Scientist: The target is a bacterial fluoroacetyl-CoA thioesterase: MITQNLQWNSGVLKVGLSKTVQKTITEAQTLVFGRGALKELLATPSLTALMIEAAISTVDPVLPEGYVTIGKSSSVSYQNPTMIGMTVTVTAALAEIDKNRLVFEITAFDELGQIARGKHERIIVDAAAFMQKAHRRCDPVKNILK

The starting design is a 73-residue minibinder: SRFRRRLRAAERYTARVARSPRAGTPAYALARDLLETLLPFVLRGEQPERNLRILEAAARTFREEGIGSAEDR

Here is the predicted structure of the unmutated complex.
Amino acid sequence: MITQNLQWNSGVLKVGLSKTVQKTITEAQTLVFGRGALKELLATPSLTALMIEAAISTVDPVLPEGYVTIGKSSSVSYQNPTMIGMTVTVTAALAEIDKNRLVFEITAFDELGQIARGKHERIIVDAAAFMQKAHRRCDPVKNILK
Amino acid sequence: SRFRRRLRAAERYTARVARSPRAGTPAYALARDLLETLLPFVLRGEQPERNLRILEAAARTFREEGIGSAEDR
Repeated sequence: MITQNLQWNSGVLKVGLSKTVQKTITEAQTLVFGRGALKELLATPSLTALMIEAAISTVDPVLPEGYVTIGKSSSVSYQNPTMIGMTVTVTAALAEIDKNRLVFEITAFDELGQIARGKHERIIVDAAAFMQKAHRRCDPVKNILK
Repeated sequence: SRFRRRLRAAERYTARVARSPRAGTPAYALARDLLETLLPFVLRGEQPERNLRILEAAARTFREEGIGSAEDR
């Protein structure tokens, strides 16, 4: 008898699984919107992207072939601004597993202190099945609007 | 030297966090993973002052949150 344990039964996929990534901030991570008054600051979308990358890097490599995670929600609290030339270190740790739903706690630091913290939810999905669902939703409209 | 004192303090704190009976909790996993990722960079001389500053900044926050308290000794 085959059970859901085959999809989630990894000796590695457990609460506490974690990954740390580091990035030195360049112009590529600065604000691309607005009037440019804050152009030397790490843009919050870029910081959020790095936090999500840390979460993906924690879990997706240990999933069975054909499975990935997709983002469900993000909550980020920003404590301190940081700038070009600073190095940001981001750690994600798996805090909760509920069936195919994963909750990460994530922190970010620069050389001076904490710059952000957050929670991020991801859902484990069959990549091919998820793409089929996306095509079924979107393709009828795209085909009509050609 | 001052750098060496800072490094030894970072090593002691990292070991304390890693040995904690609470090491399986999410808060300790975050702290442990950051510390164990950066400490080797400092030891190998990879941007040692930058990485030691990040490590020290993180350790201050973790301590304020109770990570590596006297109960972990």

Where do they meet?

Colleague: The binder's second and third helices lie across a face made mostly of target strands, including Ser18, Thr20, Thr87, Thr91 and Phe109. Structures and binding outcomes here are all computed, with no measured affinities behind them. Each design is compared with the reference, the best so far. Mutated residues are always the binder's, and their contact partners the target's.

Scientist: In the third helix, Ile54 rests against Thr87 and Glu111, and Ala58 against Phe109. Could Ile54 to Arg with Ala58 to Met give a tighter hold?

Colleague: No, the predicted hold is far looser, with no reliable placement on the target. Both larger side chains may crowd the interface, but their effects can't be separated.

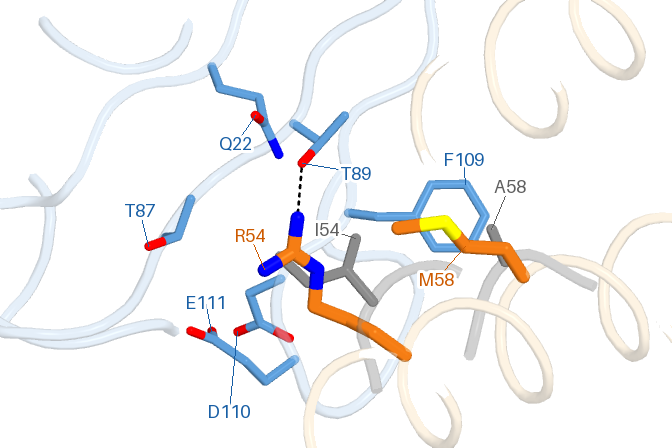
Ile54 to Arg and Ala58 to Met near Thr87, Phe109 and Glu111, with old side chains gray, new ones orange and target residues blue. The close-ups each come from a single predicted structure, whose polar contacts are dashed; a bond that most other predictions lack is treated as absent in the text.

Scientist: Ala70, in a loop, has no steady partner. Does Ala70 to Pro weaken or strengthen the grip?

Colleague: Neither, the predicted grip is essentially unchanged. Proline also stays clear of the target, so stiffening this loop seems to matter little.

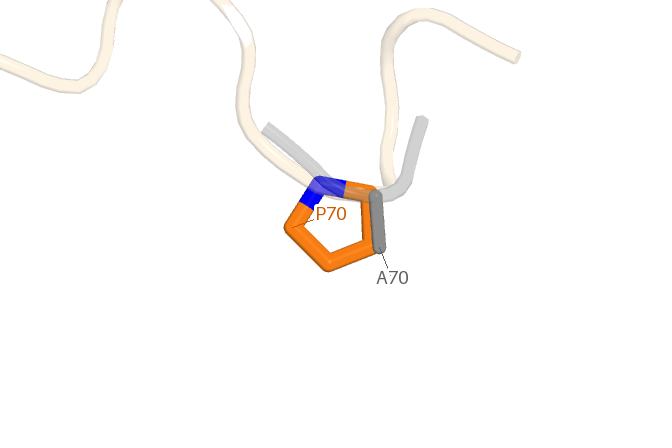
Ala70 to Pro, with no target residue close enough to draw.

Scientist: Asn51, in the third helix, hydrogen-bonds to Gln22. What does Asn51 to Glu do to binding?

Colleague: It weakens predicted binding, and the docking becomes uncertain. Glutamate is longer and cannot donate a hydrogen bond, so it may suit Gln22 less well.

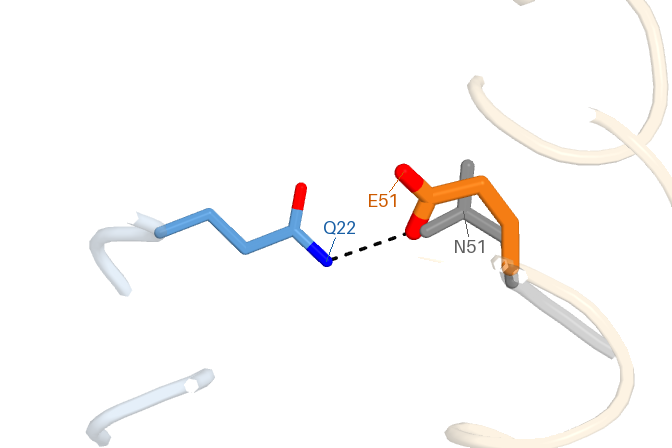
Asn51 to Glu beside the target's Gln22.

Scientist: Gln47 sits in a loop without lasting target contact. Could Gln47 to Glu tighten the hold?

Colleague: Yes, the modelled hold is tighter, and this becomes the reference. Glutamate finds no steady partner either, so contacts don't explain the gain.

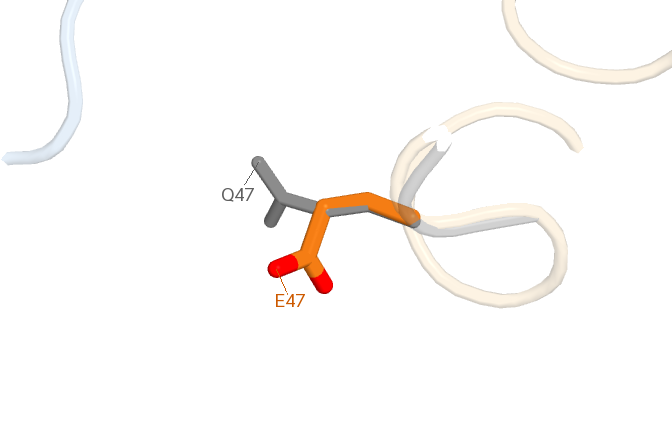
Gln47 to Glu, with no target residue in drawing range.

Scientist: Ala58 and Phe62 both lean on Phe109. How does the grip respond to Ala58 to Val with Phe62 to Trp?

Colleague: It weakens greatly in the prediction, leaving no dependable pose. Space around Phe109 may be limited, though either mutation could be responsible.

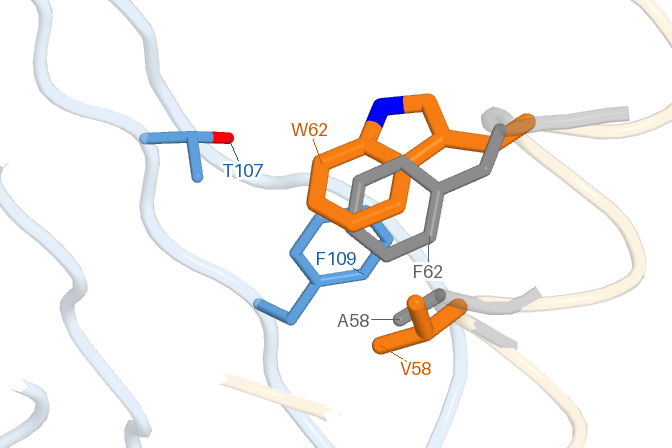
Ala58 to Val and Phe62 to Trp near Thr107 and Phe109.

Scientist: Leu30, in the second helix, packs against Thr91, Ala92, Ala93 and Glu105. Does Leu30 to Phe weaken or strengthen binding?

Colleague: It sharply weakens predicted binding, and the binder has no clear position. A rigid ring probably fits this patch of strands poorly.

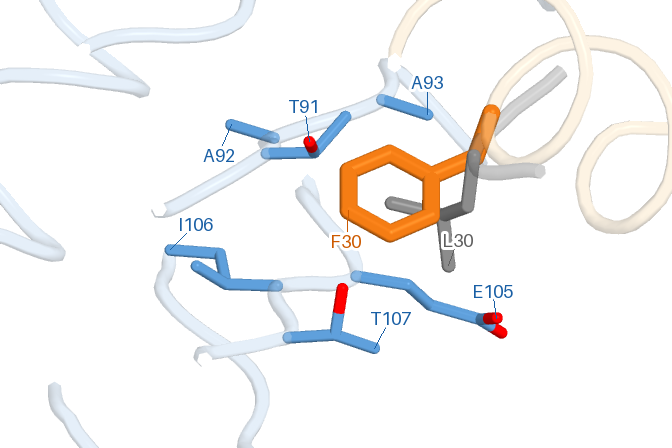
Leu30 to Phe, overlaid on the earlier design's pose, near Thr91, Ala93 and Glu105.

Scientist: Arg50, in the third helix, hydrogen-bonds to Thr87 and the Gly85 backbone and forms a salt bridge with Glu111. Could Arg50 to Leu give a tighter hold?

Colleague: No, a much looser one is expected, without a trustworthy pose. Leucine has neither the charge nor the side-chain donors for those interactions, which likely explains the loss.

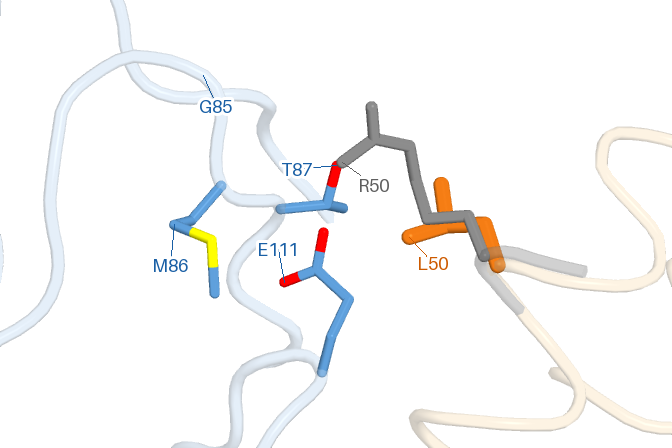
Arg50 to Leu near Gly85, Thr87 and Glu111.

Scientist: Back at Leu30, against Thr91 and Ala93, would Leu30 to His weaken or strengthen the grip?

Colleague: The computed grip is far weaker, and the placement is unresolved. Histidine is more polar than phenylalanine, but both are flat rings, suggesting a problem of shape.

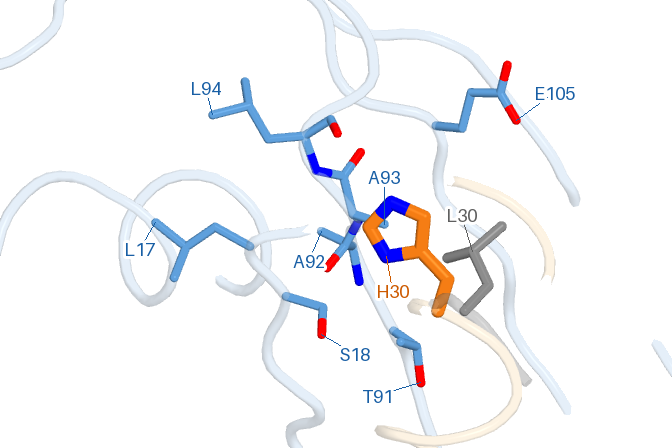
Leu30 to His, overlaid on the earlier design's pose, near Thr91, Ala93 and Glu105.

Scientist: On that same patch, what does Leu30 to Met do to binding?

Colleague: Predicted binding holds steady, so the reference stays. Methionine keeps Thr91, Ala93 and Glu105 and trades Ala92 for Ile106 and Thr107, while the binder's Asp33 loses its hydrogen bond to Ser18. A flexible nonpolar chain apparently adapts where rings cannot.

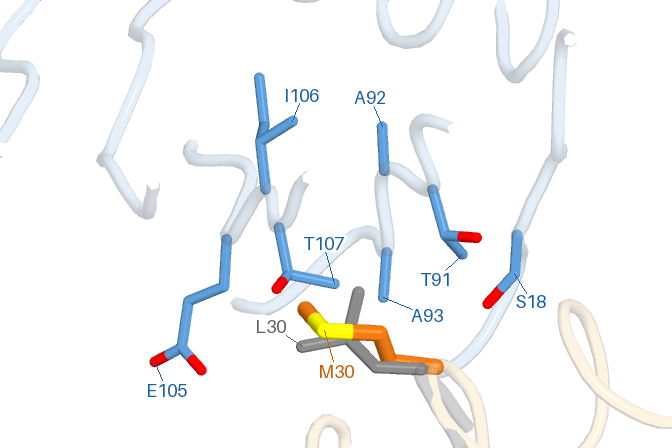
Leu30 to Met among Thr91, Ala93, Glu105, Ile106 and Thr107.

Scientist: Thr37, further along the second helix, sits against Thr20. Could Thr37 to Ser tighten the hold?

Colleague: No, the modelled hold is far looser, with no convincing arrangement. Serine keeps the hydroxyl but lacks the methyl group, which may provide the packing against Thr20.

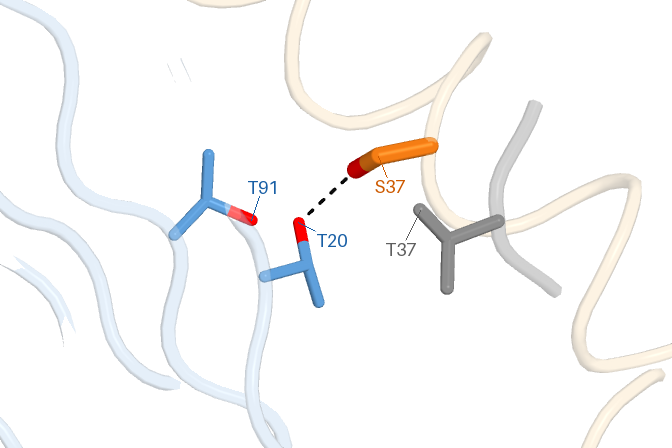
Thr37 to Ser near Thr20 and Thr91.

Scientist: Arg32, in the same helix, only grazes Gly16 and Ser18. Which way does Arg32 to Tyr move the grip?

Colleague: It is predicted to be much weaker, and the docking is unreliable. Such faint original contacts don't account for so large a loss.

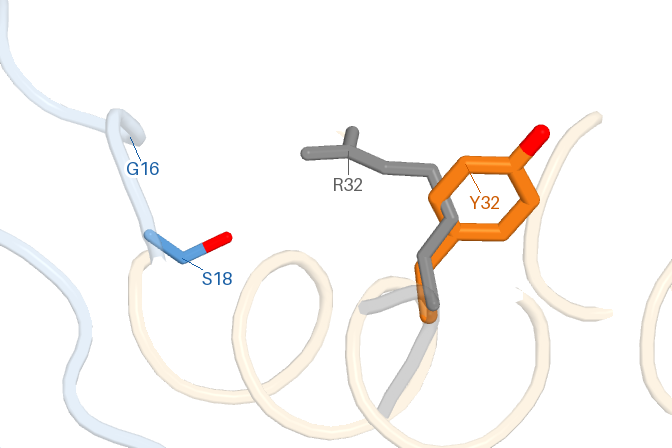
Arg32 to Tyr near Gly16 and Ser18.

Scientist: Its neighbor Asp33 hydrogen-bonds to Ser18 and to Thr20, including its backbone, and touches Lys19 and Thr91. Does Asp33 to Val weaken or strengthen binding?

Colleague: It greatly weakens computed binding, and no credible pose emerges. Valine's side chain cannot hydrogen-bond, so it probably leaves those polar groups unsatisfied.

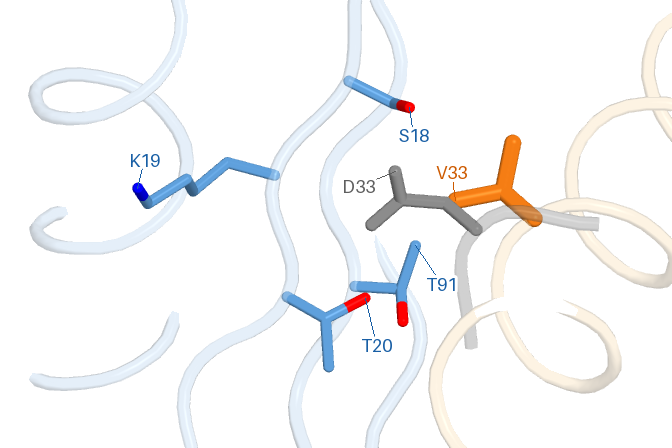
Asp33 to Val near Ser18, Lys19, Thr20 and Thr91.

Scientist: Next along, Leu34 packs against Thr89 and Phe109. Could Leu34 to Lys give a tighter hold?

Colleague: No, the expected hold is far looser, and the binder's position is uncertain. Burying a charge against a largely nonpolar surface is probably costly.

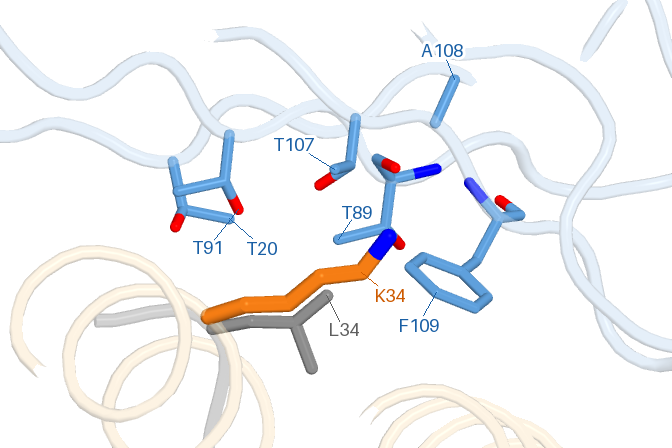
Leu34 to Lys, overlaid on the earlier design's pose, near Thr89, Thr91 and Phe109.

Scientist: Ala15, in the binder's first helix, has no steady partner, while Leu30 covers the patch around Ala93. Does Ala15 to Ser with Leu30 to Ile weaken or strengthen the grip?

Colleague: It strengthens the predicted grip, and both carry into the new reference. Ser15 stays off the target. Ile30 keeps Thr91, Ala93 and Glu105 and exchanges Ala92 for Thr107, and the binder's Ala57 picks up contact with Leu112. Isoleucine may fit the strands well, but neither mutation can be credited alone.

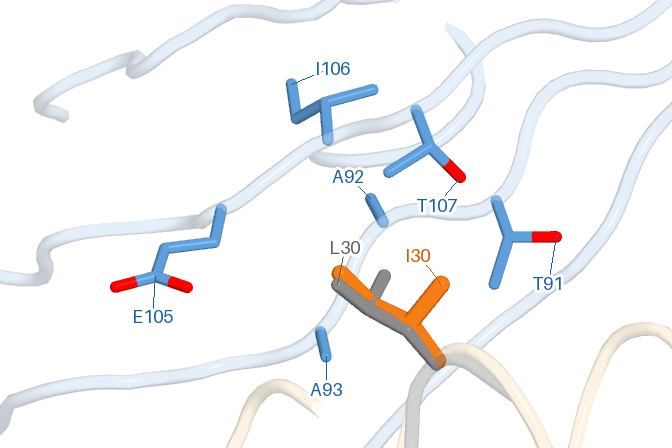
Leu30 to Ile near Thr91, Ala93, Glu105 and Thr107.

Scientist: Returning to Leu34, against Thr89 and Phe109, how does Leu34 to Met affect binding?

Colleague: Modelled binding is about the same, so leucine stays. Methionine keeps both partners and adds Thr91, while the binder's Leu38 loses touch with Gln22. Set beside lysine, this suggests the position needs an uncharged, greasy chain.

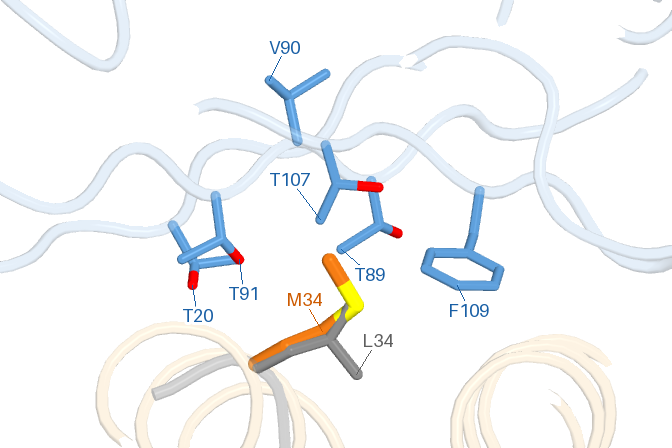
Leu34 to Met near Thr89, Thr91 and Phe109.

Scientist: Ala9, in the first helix, makes no lasting target contact. Could Ala9 to Asp tighten the hold?

Colleague: Yes, the computed hold is tighter, making this the reference. Aspartate has no steady partner either, so the reason is unclear. It might act through the charge of this arginine-rich helix.

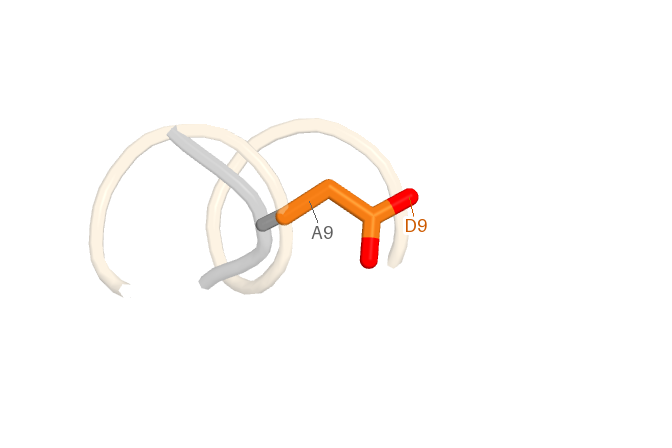
Ala9 to Asp, with no target residue near enough to show.

Scientist: Asp33 still hydrogen-bonds to Ser18 and Thr20 and touches Lys19. Would Asp33 to Gln weaken or strengthen the grip?

Colleague: It greatly weakens the predicted grip. Glutamine keeps the Ser18 bond, touches Lys19 and adds Thr91, but the Thr20 bonds disappear, and the binder's Pro26 loses Glu105. Taken with valine, this suggests that aspartate's short reach and charge matter beyond simple polarity.

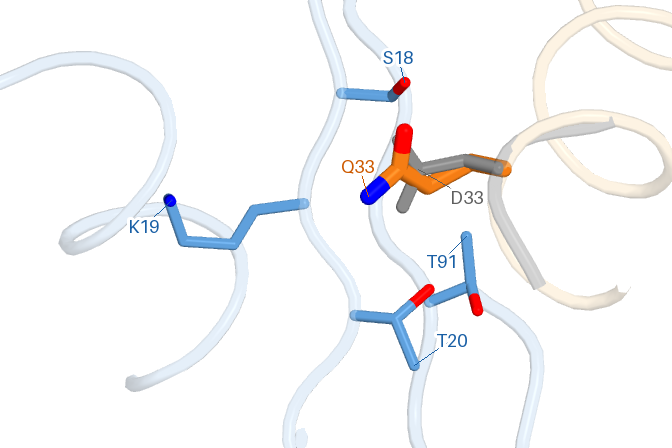
Asp33 to Gln near Ser18, Lys19, Thr20 and Thr91.

Scientist: Which design comes out best overall?

Colleague: The one carrying Ala9 to Asp, Ala15 to Ser, Leu30 to Ile and Gln47 to Glu. It is predicted to bind far better than the start, with a confidently modelled interface, although only Ile30 among those four steadily touches the target.

Its sequence is: SRFRRRLRDAERYTSRVARSPRAGTPAYAIARDLLETLLPFVLRGEEPERNLRILEAAARTFREEGIGSAEDR

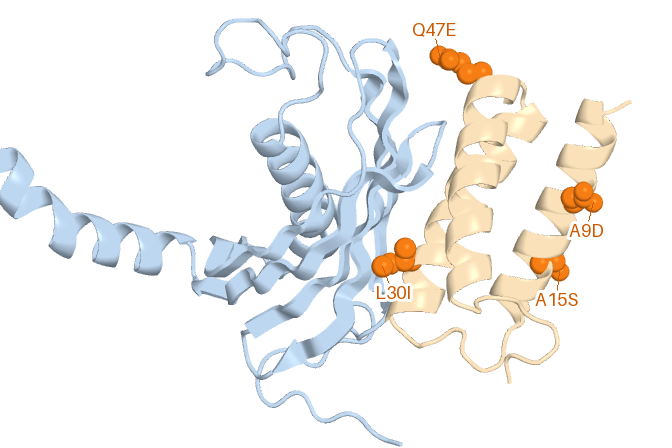
The final complex, with the target pale blue, the binder pale orange and side chains that differ from the start as orange spheres.

Scientist: So what does this target want from a binder?

Colleague: The predictions favor two polar anchors on the binder: Asp33 for the target's Ser18 and Thr20, and Arg50 for its Gly85, Thr87 and Glu111. They also favor keeping Asn51 opposite Gln22 and Thr37 against Thr20.

For packing, they favor nonpolar chains without rings at binder position 30, meaning isoleucine, leucine or methionine, and leucine or methionine at 34. Ile54, Ala58 and Phe62 are best left in place near the target's Phe109 and Glu111, though that evidence comes only from paired mutations. Away from the interface, acidic residues at binder positions 9 and 47 are favored, for reasons the contacts don't reveal.

They argue against rings at 30, lysine at 34, tyrosine in place of Arg32, added bulk along the third helix's contact face, and replacing either polar anchor.